Mutating a nanobody against UPF0235 protein JO225_15270

The starting design is a 125-residue nanobody (VHH), modelled against the UPF0235 protein JO225_15270. No experiment stands behind the structures or binding outcomes that follow; all are computed predictions.

Target sequence: MTSRLEVLAKPGARAPGIIRRGDAVVVAVRERAVEGRANDALVRAVADWLGLAPSRVTLIRGESARRKLLMVDGIDEAELRARVAALREG

Starting nanobody: QVQLVESGGGVVQPGRSLRLSCAASGSVSGIVLMGWYRQAPGKQRELVASIVSSNGKTNYADSVKGRFTISRDNSKNTMYLQMNSLKPEDTAVYYCYAYLEIDSDTWPPDLEMYWGQGTQVTVSS

Predicted structure:
Amino acid sequence: MTSRLEVLAKPGARAPGIIRRGDAVVVAVRERAVEGRANDALVRAVADWLGLAPSRVTLIRGESARRKLLMVDGIDEAELRARVAALREG
Amino acid sequence: QVQLVESGGGVVQPGRSLRLSCAASGSVSGIVLMGWYRQAPGKQRELVASIVSSNGKTNYADSVKGRFTISRDNSKNTMYLQMNSLKPEDTAVYYCYAYLEIDSDTWPPDLEMYWGQGTQVTVSS
């Protein structure tokens, strides 16, 4: 079961974490946006948040953009929506 | 529309190798993600490996890391799965899949998933 997840990346952050701002999921990572380092850290952070192996989270669009589209294998869309709704508002 | 045709399955002894192929045809320029799932008898379909079209980044299930390699030849629109050091646990029907972006002017883009018909891999002595 593969679900889509849109995120907003915040590379180079002092305080990493995943929060919700309205309908947006914001993923902050310490890594700077250099040669895919922030993207790799972002994928790992999302996988950790969802309790999935990193191989189950794939960045498919937005490699060079703040707005990114991920494919998540192993969580259906209803469960994913529930996990997003449980995120802290920031 | 995209059509996917797998080949390369067969019966092999443990420790041997096989190479699966997945030839893609049709609107192949819209493919954003390709990969392989497998399904053993009585089990759910599981992700084996994937490759992202835009940058070639690969992902592998832990059970196959170090033994399987996914690759793509863009000149032939063909994806491969090199399977080394095969184990009886790798016995399954292997399915090629692809996600096609059908409207790139919207965000998030609409995606359609396509499957091959599957190819049997049997690892036994």
């Amino acid at each position: 079961m593969t679900s889509r997840l849109e995120v907003l990346a915040k590379p180079g952050a002092r305080a990493p974490g995943i929060i919700r701002r309205g309908d947006a999921v914001v993923v902050a990572v310490r890594e700077r946006a250099v040669e895919g380092r922030a993207n790799d850290a972002l994928v790992r952070a999302v996988a950790d948040w969802l309790g999935l192996a990193p191989s189950r989270v794939t960045l498919i669009r937005g490699e060079s953009a703040r707005r990114k589209l991920l494919m998540v294998d192993g969580i259906d869309e209803a469960e994913l929506r529930a996990r997003v709704a449980a995120l802290r508002e920031g | 529309q995209v059509q996917l045709v797998e080949s390369g399955g067969g019966v092999v002894q443990p420790g041997r190798s096989l190479r699966l192929s997945c030839a893609a045809s049709g609107s192949v320029s819209g493919i954003v993600l390709m990969g392989w799932y497998r399904q053993a008898p009585g089990k759910q379909r599981e992700l084996v490996a994937s490759i992202v079209s835009s940058n070639g980044k690969t992902n592998y299930a832990d059970s196959v890391k170090g033994r399987f390699t996914i690759s793509r030849d863009n000149s032939k629109n063909t994806m491969y799965l090199q399977m080394n050091s095969l184990k009886p646990e790798d016995t399954a029907v292997y399915y090629c899949y692809a996600y096609l972006e059908i409207d790139s002017d919207t965000w998030p883009p609409d995606l359609e998933m396509y499957w091959g018909q599957g190819t049997q891999v049997t690892v036994s002595s």

Numbering runs sequentially along each chain, without an antibody numbering scheme.

The nanobody lies mainly across the target's strands. In CDR3, Trp107 lies against the target's Glu6, Arg61, Arg67, Lys68 and Leu69, while Tyr99, Glu101, Pro109 and Leu111 cover neighbouring surface. Leu33 of CDR1 rests on the target's Ile60. CDR2 reaches the target's helical residues Asp40 and Ser55 and its loop residue Glu63. From the framework, Tyr37 hydrogen-bonds to the target's Thr2 and Asp73, and the Tyr60 backbone to the target's Ser55.

Every mutation is in the binder. Each mutant is built on and compared with the reference, meaning the best design so far, which begins as the starting design.

1. We change serine 104 to asparagine and proline 108 to serine, both in CDR3. Ser104 has no lasting contact, and Pro108 only grazes the target's Arg4, Glu6 and Leu69. These mutations are predicted to render the binder less potent than the reference. The mutant cannot be placed reliably on the target, so its contacts are unknown. Proline restricts the backbone, and losing it may loosen the loop beside Trp107.

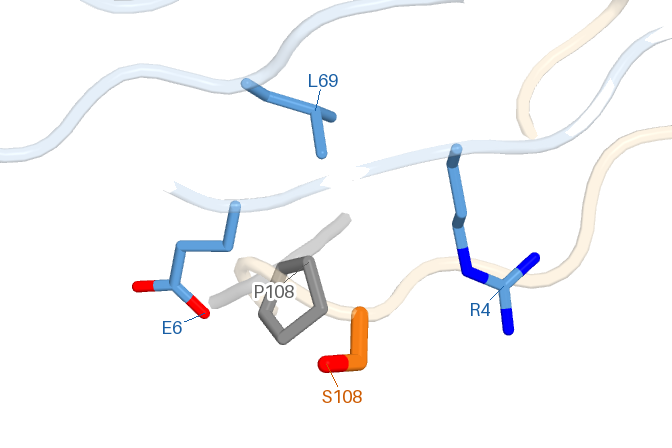
Proline 108 to serine near the target's Arg4, Glu6 and Leu69, with the old side chain gray, the new one orange and target residues blue. The close-ups each come from a single predicted structure, whose polar contacts are dashed; the text goes by what most predictions agree on, which may be fewer bonds.

2. This mutant takes leucine 33 to methionine, glutamate 101 to leucine and leucine 111 to isoleucine. Leu33 rests on the target's Ile60, Glu101 forms a salt bridge with its Arg61, and Leu111 contacts its Arg4 and Met71. If you make these mutations, predicted binding goes down. No dependable binding mode emerges. Leucine offers Arg61 no polar partner, which is one possible cause among the three changes.

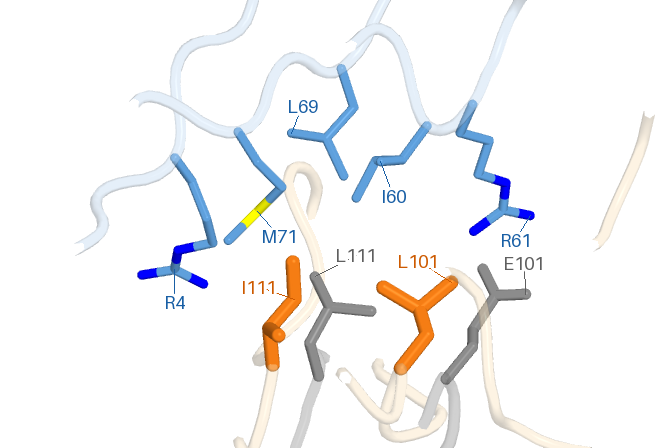
Leucine 111 to isoleucine and glutamate 101 to leucine, with the target's Arg4, Ile60, Arg61, Leu69 and Met71.

3. Next come lysine 57 to tyrosine, tyrosine 99 to isoleucine and tryptophan 107 to tyrosine. Lys57 of CDR2 forms a salt bridge with the target's Asp40, Tyr99 lies against its Thr2 and Met71, and Trp107 hydrogen-bonds to its Glu6 within a broad patch of contact. If the binder takes these on, its engagement is expected to be severely impaired. The complex is too uncertain to read, but losing a charge pair while shrinking the largest ring could well be costly.

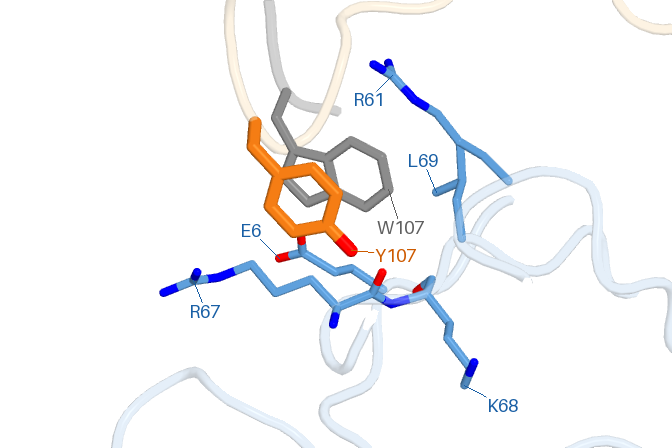
Tryptophan 107 to tyrosine, with the target's Glu6, Arg61, Arg67, Lys68 and Leu69.

4. We change valine 52 to asparagine and serine 54 to tyrosine in CDR2, along with proline 108 to glutamine. The old contacts are all light: Val52 with the target's Thr58 and Leu59, Ser54 with its Glu63, and Pro108 with its Arg4, Glu6 and Leu69. Against the reference, predicted binding is judged far worse. No reliable placement is found. Such faint contacts hardly explain the loss, so altered loop shape is a possibility.

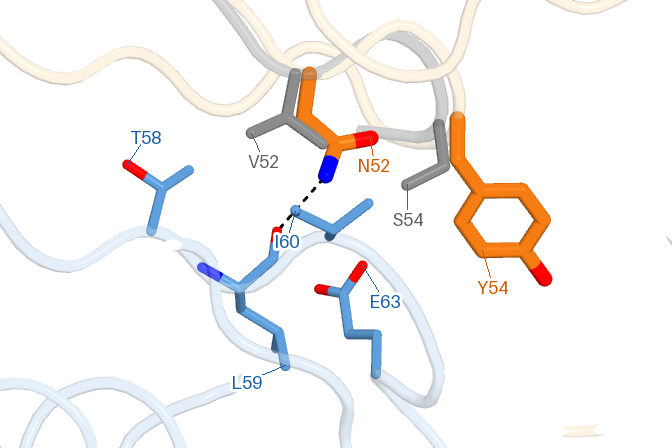
Valine 52 to asparagine and serine 54 to tyrosine, with the target's Thr58, Leu59, Ile60 and Glu63.

5. Here the mutations are asparagine 59 to leucine, serine 104 to tyrosine and tryptophan 107 to tyrosine. Asn59 of CDR2 touches the target's Ser55, Ser104 has no steady partner, and Trp107 spans the patch around the target's Arg61 and Leu69. The set may render the binder far less potent, by prediction, and leaves its position unresolved. Both mutants with Tyr107 fare poorly, suggesting that tryptophan's larger ring matters, although neither isolates it.

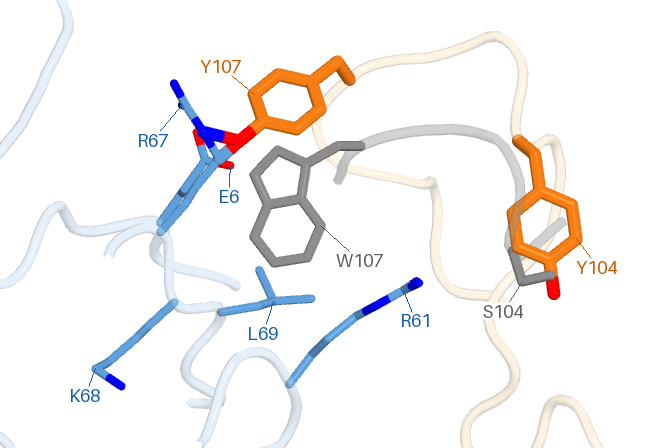
Tryptophan 107 to tyrosine and serine 104 to tyrosine, with the target's Glu6, Arg61, Arg67, Lys68 and Leu69.

6. We pair tyrosine 99 to isoleucine with glutamate 101 to glutamine. Tyr99 contacts the target's Thr2 and Met71, and Glu101 is salt-bridged to its Arg61. Make these mutations and predicted binding goes up, so this mutant becomes the reference. Ile99 just brushes Met71, Gln101 hydrogen-bonds to Arg61, and the binder's Tyr37 gains close contact with the target's Asp73. A neutral polar partner seems sufficient for Arg61, and a smaller residue at 99 may let the framework settle closer. Ile99 also appears in mutant 3, so the loss there probably involves its companions.

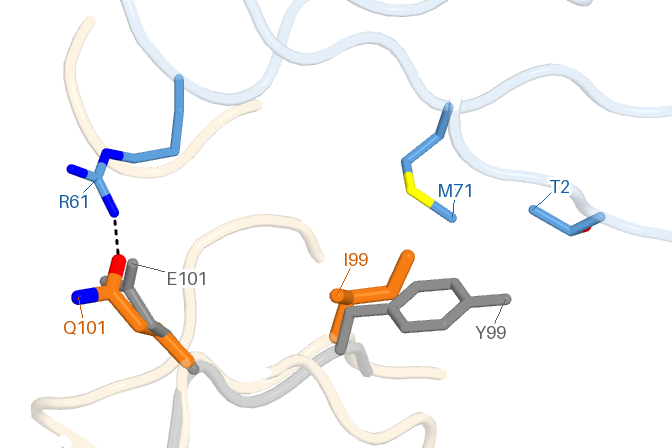
Tyrosine 99 to isoleucine and glutamate 101 to glutamine, with the target's Thr2, Arg61 and Met71.

7. The next pair is lysine 57 to proline and isoleucine 99 to valine. Lys57 pairs with the target's Asp40, and Ile99 lightly touches its Met71. With these mutations, engagement is predicted to be greatly impaired. The model finds no convincing fit. Proline removes the charge and may distort CDR2, while valine shortens an already marginal reach.

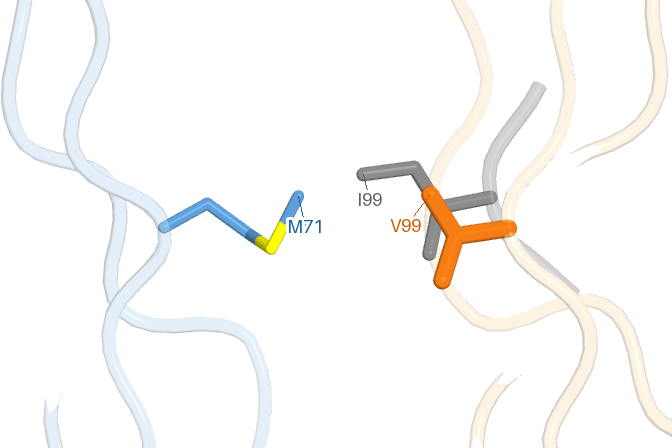
Isoleucine 99 to valine beside the target's Met71.

8. We change asparagine 55 to glutamate and proline 109 to leucine. The binder's Asn55 hydrogen-bonds to the target's Glu63, and Pro109 rests on its Leu69. This mutant's computed binding is judged far worse than that of the reference, and its orientation is uncertain. A glutamate facing Glu63 would be expected to repel it, and leucine gives up proline's hold on the CDR3 backbone.

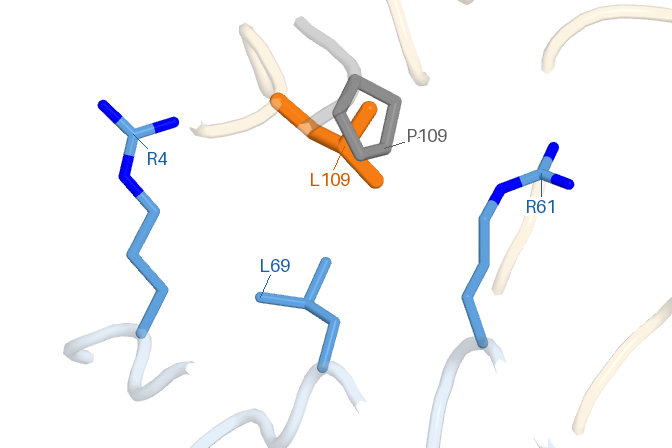
Proline 109 to leucine, with the target's Arg4, Arg61 and Leu69.

9. This mutant combines serine 54 to glycine, lysine 57 to arginine and proline 109 to serine. Ser54 skims the target's Glu63, Lys57 pairs with its Asp40, and Pro109 sits against its Leu69. The mutations are predicted to make the binder much less potent. There is no trustworthy complex to inspect. Arginine preserves the charge, so added flexibility from gaining glycine and losing proline may be the larger problem.

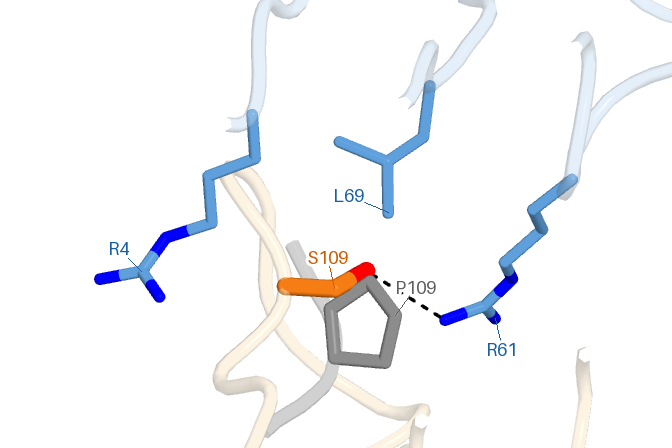
Proline 109 to serine, with the target's Arg4, Arg61 and Leu69.

10. We change leucine 33 to isoleucine and leucine 111 to phenylalanine. In the present reference, Leu33 contacts the target's Thr58 and Ile60, and Leu111 its Leu69. With both changes, predicted binding goes down sharply, and no clear binding mode remains. Both replacements are hydrophobic, which suggests that shape matters: isoleucine branches nearer the backbone, and phenylalanine is bulkier and more rigid.

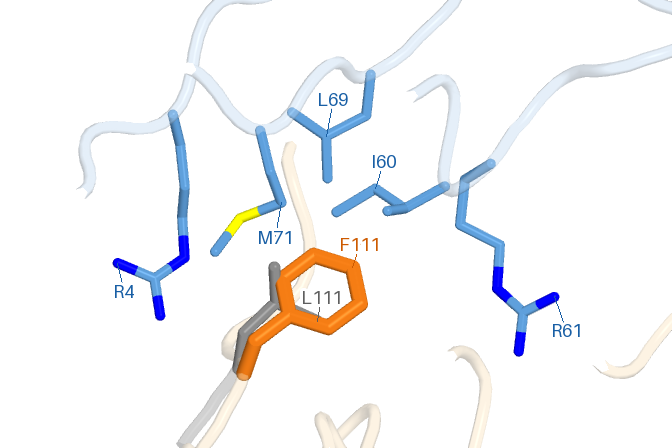
Leucine 111 to phenylalanine, with the target's Arg4, Ile60, Arg61, Leu69 and Met71.

11. Now we take leucine 33 to arginine and asparagine 59 to leucine. Leu33 lies on the target's Thr58 and Ile60, while Asn59 touches its Ser55 and hydrogen-bonds to Thr58. If the binder takes on this pair, its modelled engagement is heavily impaired. The mutant cannot be positioned with confidence. Arginine would bring a charge to nonpolar Ile60, and leucine's side chain cannot hydrogen-bond to Thr58; either could contribute.

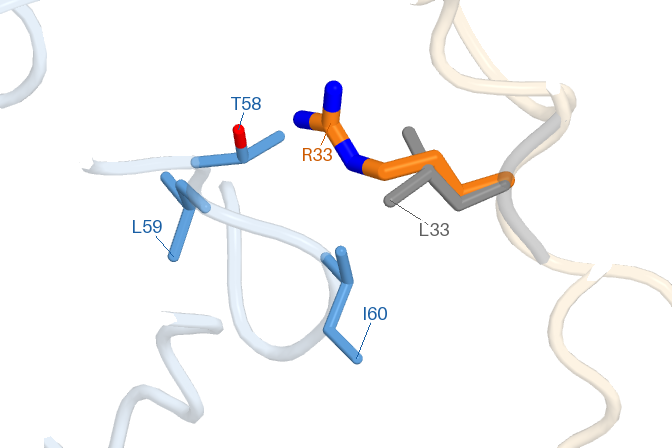
Leucine 33 to arginine, laid onto the earlier design's pose, with the target's Thr58, Leu59 and Ile60.

12. The mutations are leucine 33 to glycine and asparagine 55 to alanine. Leu33 covers the target's Thr58 and Ile60, and Asn55 hydrogen-bonds to its Glu63. Compared with the reference, predicted binding is judged far worse. The new contacts cannot be established. Glycine has no side chain, so it would presumably leave a gap over Ile60, and alanine has no polar group to offer Glu63.

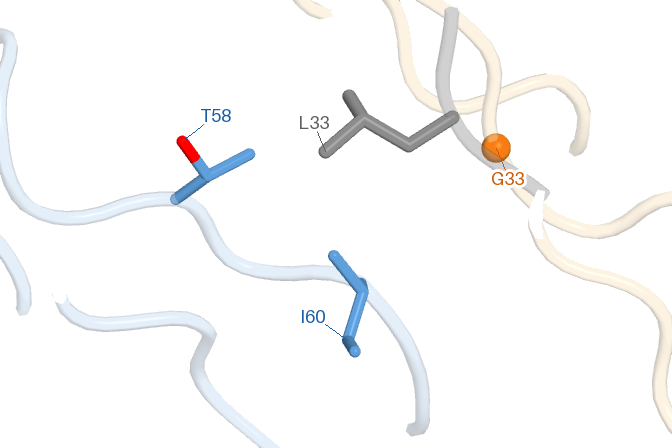
Leucine 33 to glycine, with the target's Thr58 and Ile60.

13. We change lysine 57 to arginine and, in CDR3, leucine 100 to arginine. Lys57 is salt-bridged to the target's Asp40, whereas Leu100 has no persistent contact. These mutations may render the binder less potent, according to the prediction. Arg57 keeps the salt bridge and Arg100 finds no steady partner, so the contacts do not explain the decline.

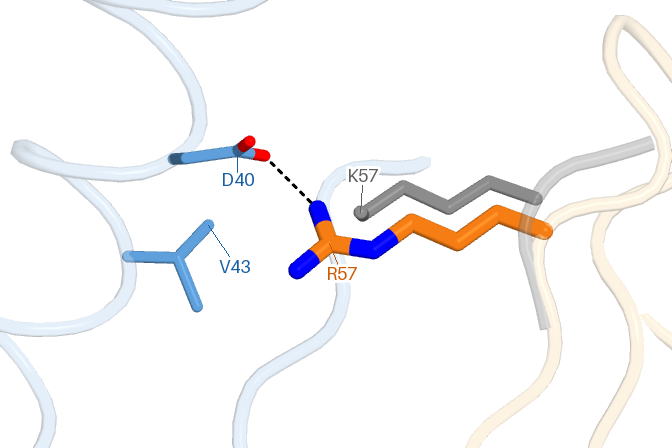
Lysine 57 to arginine, with the target's Asp40 and Val43.

14. This mutant takes methionine 34 to glutamine in CDR1, asparagine 55 to serine in CDR2 and isoleucine 102 to threonine in CDR3. Only Asn55 has a steady partner, hydrogen-bonding to the target's Glu63. If you make these mutations, computed binding goes up, and the mutant becomes the reference. The binder's Ser55 merely grazes Glu63, while Gln34 and Thr102 stay clear of steady contact. The hydrogen bond therefore seems dispensable, but the contacts do not reveal the source of the gain.

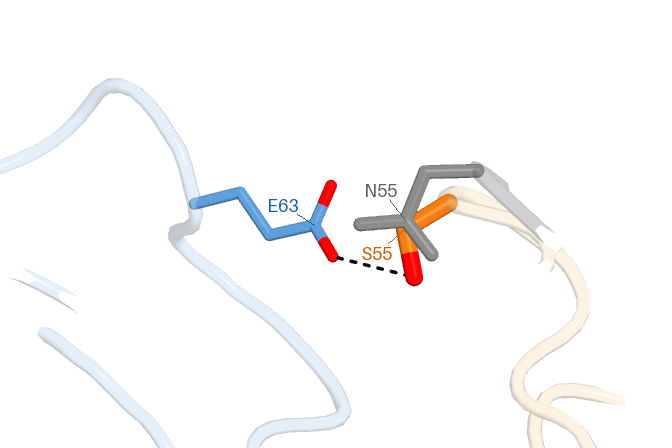
Asparagine 55 to serine beside the target's Glu63.

15. We change leucine 33 to serine and glutamine 101 to aspartate. Leu33 now lies against the target's Ile60 and Met71, and Gln101 hydrogen-bonds to its Arg61. With this pair, engagement is expected to be strongly impaired. No credible arrangement emerges. Serine is probably too small and polar for that hydrophobic patch, and aspartate, despite its complementary charge, may be too short to meet Arg61 well.

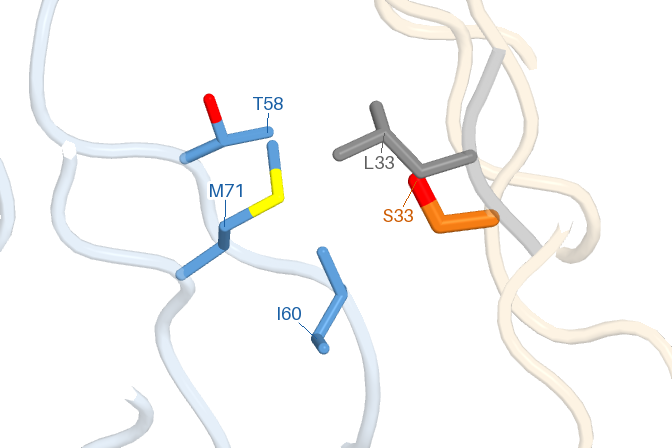
Leucine 33 to serine, with the target's Thr58, Ile60 and Met71.

16. Next are leucine 33 to valine, serine 54 to alanine and leucine 111 to threonine. Leu33 contacts the target's Ile60 and Met71, Ser54 brushes its Ile60 and Glu63, and Leu111 leans on its Arg4. The mutant's predicted binding is judged far worse, and where it sits is unclear. Both leucines give way to shorter, beta-branched residues, which may not reach the same surfaces.

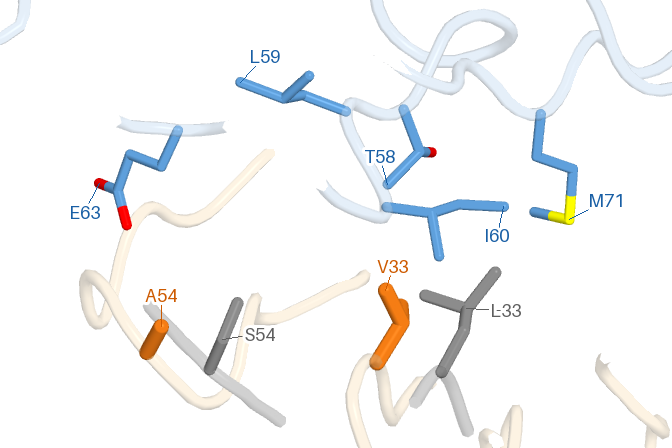
Leucine 33 to valine and serine 54 to alanine, with the target's Thr58, Leu59, Ile60, Glu63 and Met71.

17. Within CDR2 we change valine 52 to phenylalanine, serine 55 to leucine and asparagine 59 to serine. Val52 skims the target's Thr58, Leu59, Ile60 and Glu63, the binder's Ser55 grazes Glu63, and Asn59 touches the target's own Ser55. These mutations are predicted to render the binder far less potent. The model gives no reliable structure for the pair of proteins. Added hydrophobic bulk may crowd this partly polar edge of the site.

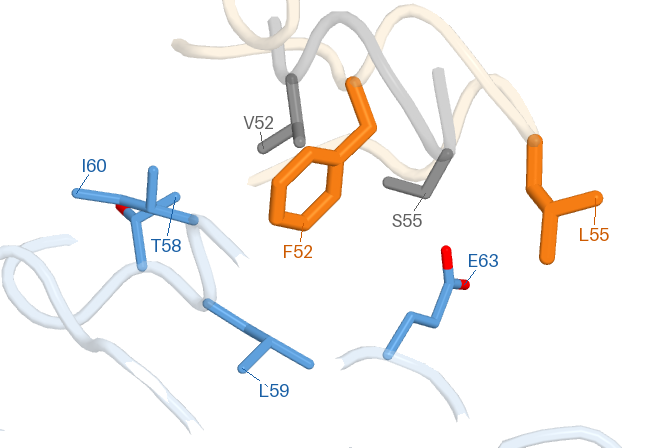
Valine 52 to phenylalanine and serine 55 to leucine, with the target's Thr58, Leu59, Ile60 and Glu63.

18. We combine leucine 33 to methionine, serine 54 to aspartate and serine 55 to arginine. Leu33 rests on the target's Ile60 and Met71, both serines lightly touch its Glu63, and Ser54 also brushes Ile60. Make these changes and predicted binding goes down. Met33 contacts Thr58 and Ile60 rather than Met71, Asp54 grazes the target's Arg61, and Arg55 forms a salt bridge with Glu63. Elsewhere, the binder's framework Leu47 loses contact with the target's Asp73. The new salt bridge apparently does not compensate for the other changes.

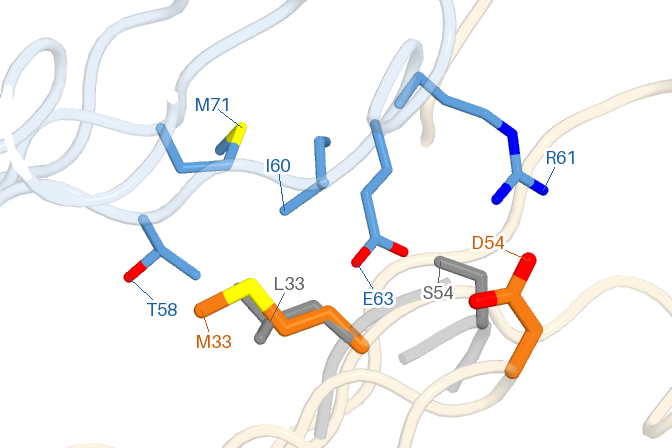
Leucine 33 to methionine and serine 54 to aspartate, with the target's Thr58, Ile60, Arg61, Glu63 and Met71.

19. We change serine 54 to asparagine and, in CDR3, aspartate 103 to asparagine and aspartate 110 to glutamate. Ser54 brushes the target's Ile60 and Glu63, and neither aspartate has a lasting contact. If the binder takes these on, its engagement is predicted to be enhanced, making this mutant the reference. Asn54 just reaches the target's Arg61, while Asn103 and Glu110 have no steady partners. These contacts leave the gain unexplained, and no single mutation can be credited.

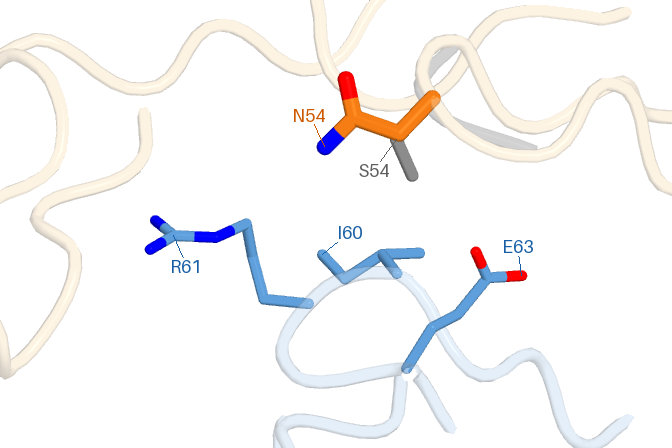
Serine 54 to asparagine, with the target's Ile60, Arg61 and Glu63.

Mutant 19 is the best design overall, carrying the mutations of mutants 6 and 14 as well as its own. It is predicted to bind far better than the starting design, with moderate confidence in the modelled interface.

Final nanobody: QVQLVESGGGVVQPGRSLRLSCAASGSVSGIVLQGWYRQAPGKQRELVASIVSNSGKTNYADSVKGRFTISRDNSKNTMYLQMNSLKPEDTAVYYCYAILQTNSDTWPPELEMYWGQGTQVTVSS

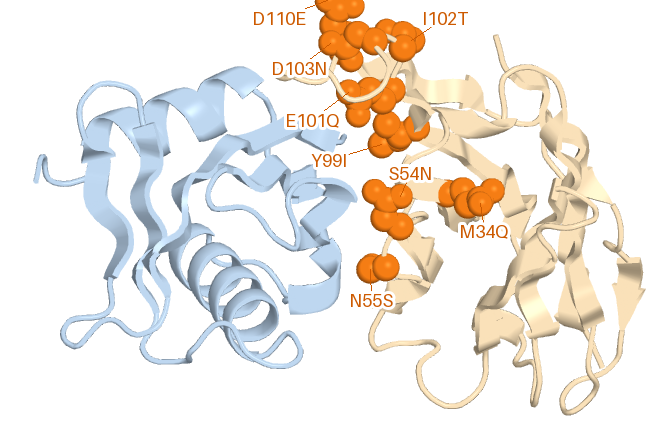
The whole final complex, with the target pale blue, the binder pale orange and side chains that differ from the start as orange spheres.

What does this target want from a binder? Because the mutations come in groups, the answer is an inference from what the predictions favor. They favor hydrophobic cover for the target's strands: leucine at binder position 33 over Ile60 and Met71, valine at 52 against Ile60, isoleucine at 99 against Met71, and proline at 109 on Leu69. At 107 they favor tryptophan's broad ring, spread across the target's Glu6, Arg61, Arg67, Lys68 and Leu69.

Around that core, they favor lysine at 57 for the target's Asp40, glutamine at 101 for its Arg61, asparagine at 59 for its Ser55 and Thr58, and a small serine at 55 beside its Glu63. The binder's framework also contributes, though it is never mutated here: Tyr37 hydrogen-bonds to the target's Thr2 and Asp73, and Leu47 rests against Asp73.

The predictions disfavor mutants that replace the binder's Leu33, Lys57, Trp107, Leu111 or either proline at 108 and 109, even with similar residues. They also disfavor those with an acid at 55 facing the target's Glu63, or large hydrophobic side chains at 52, 54 and 55. The predicted gains come from keeping the core while making modest, mostly polar changes around it.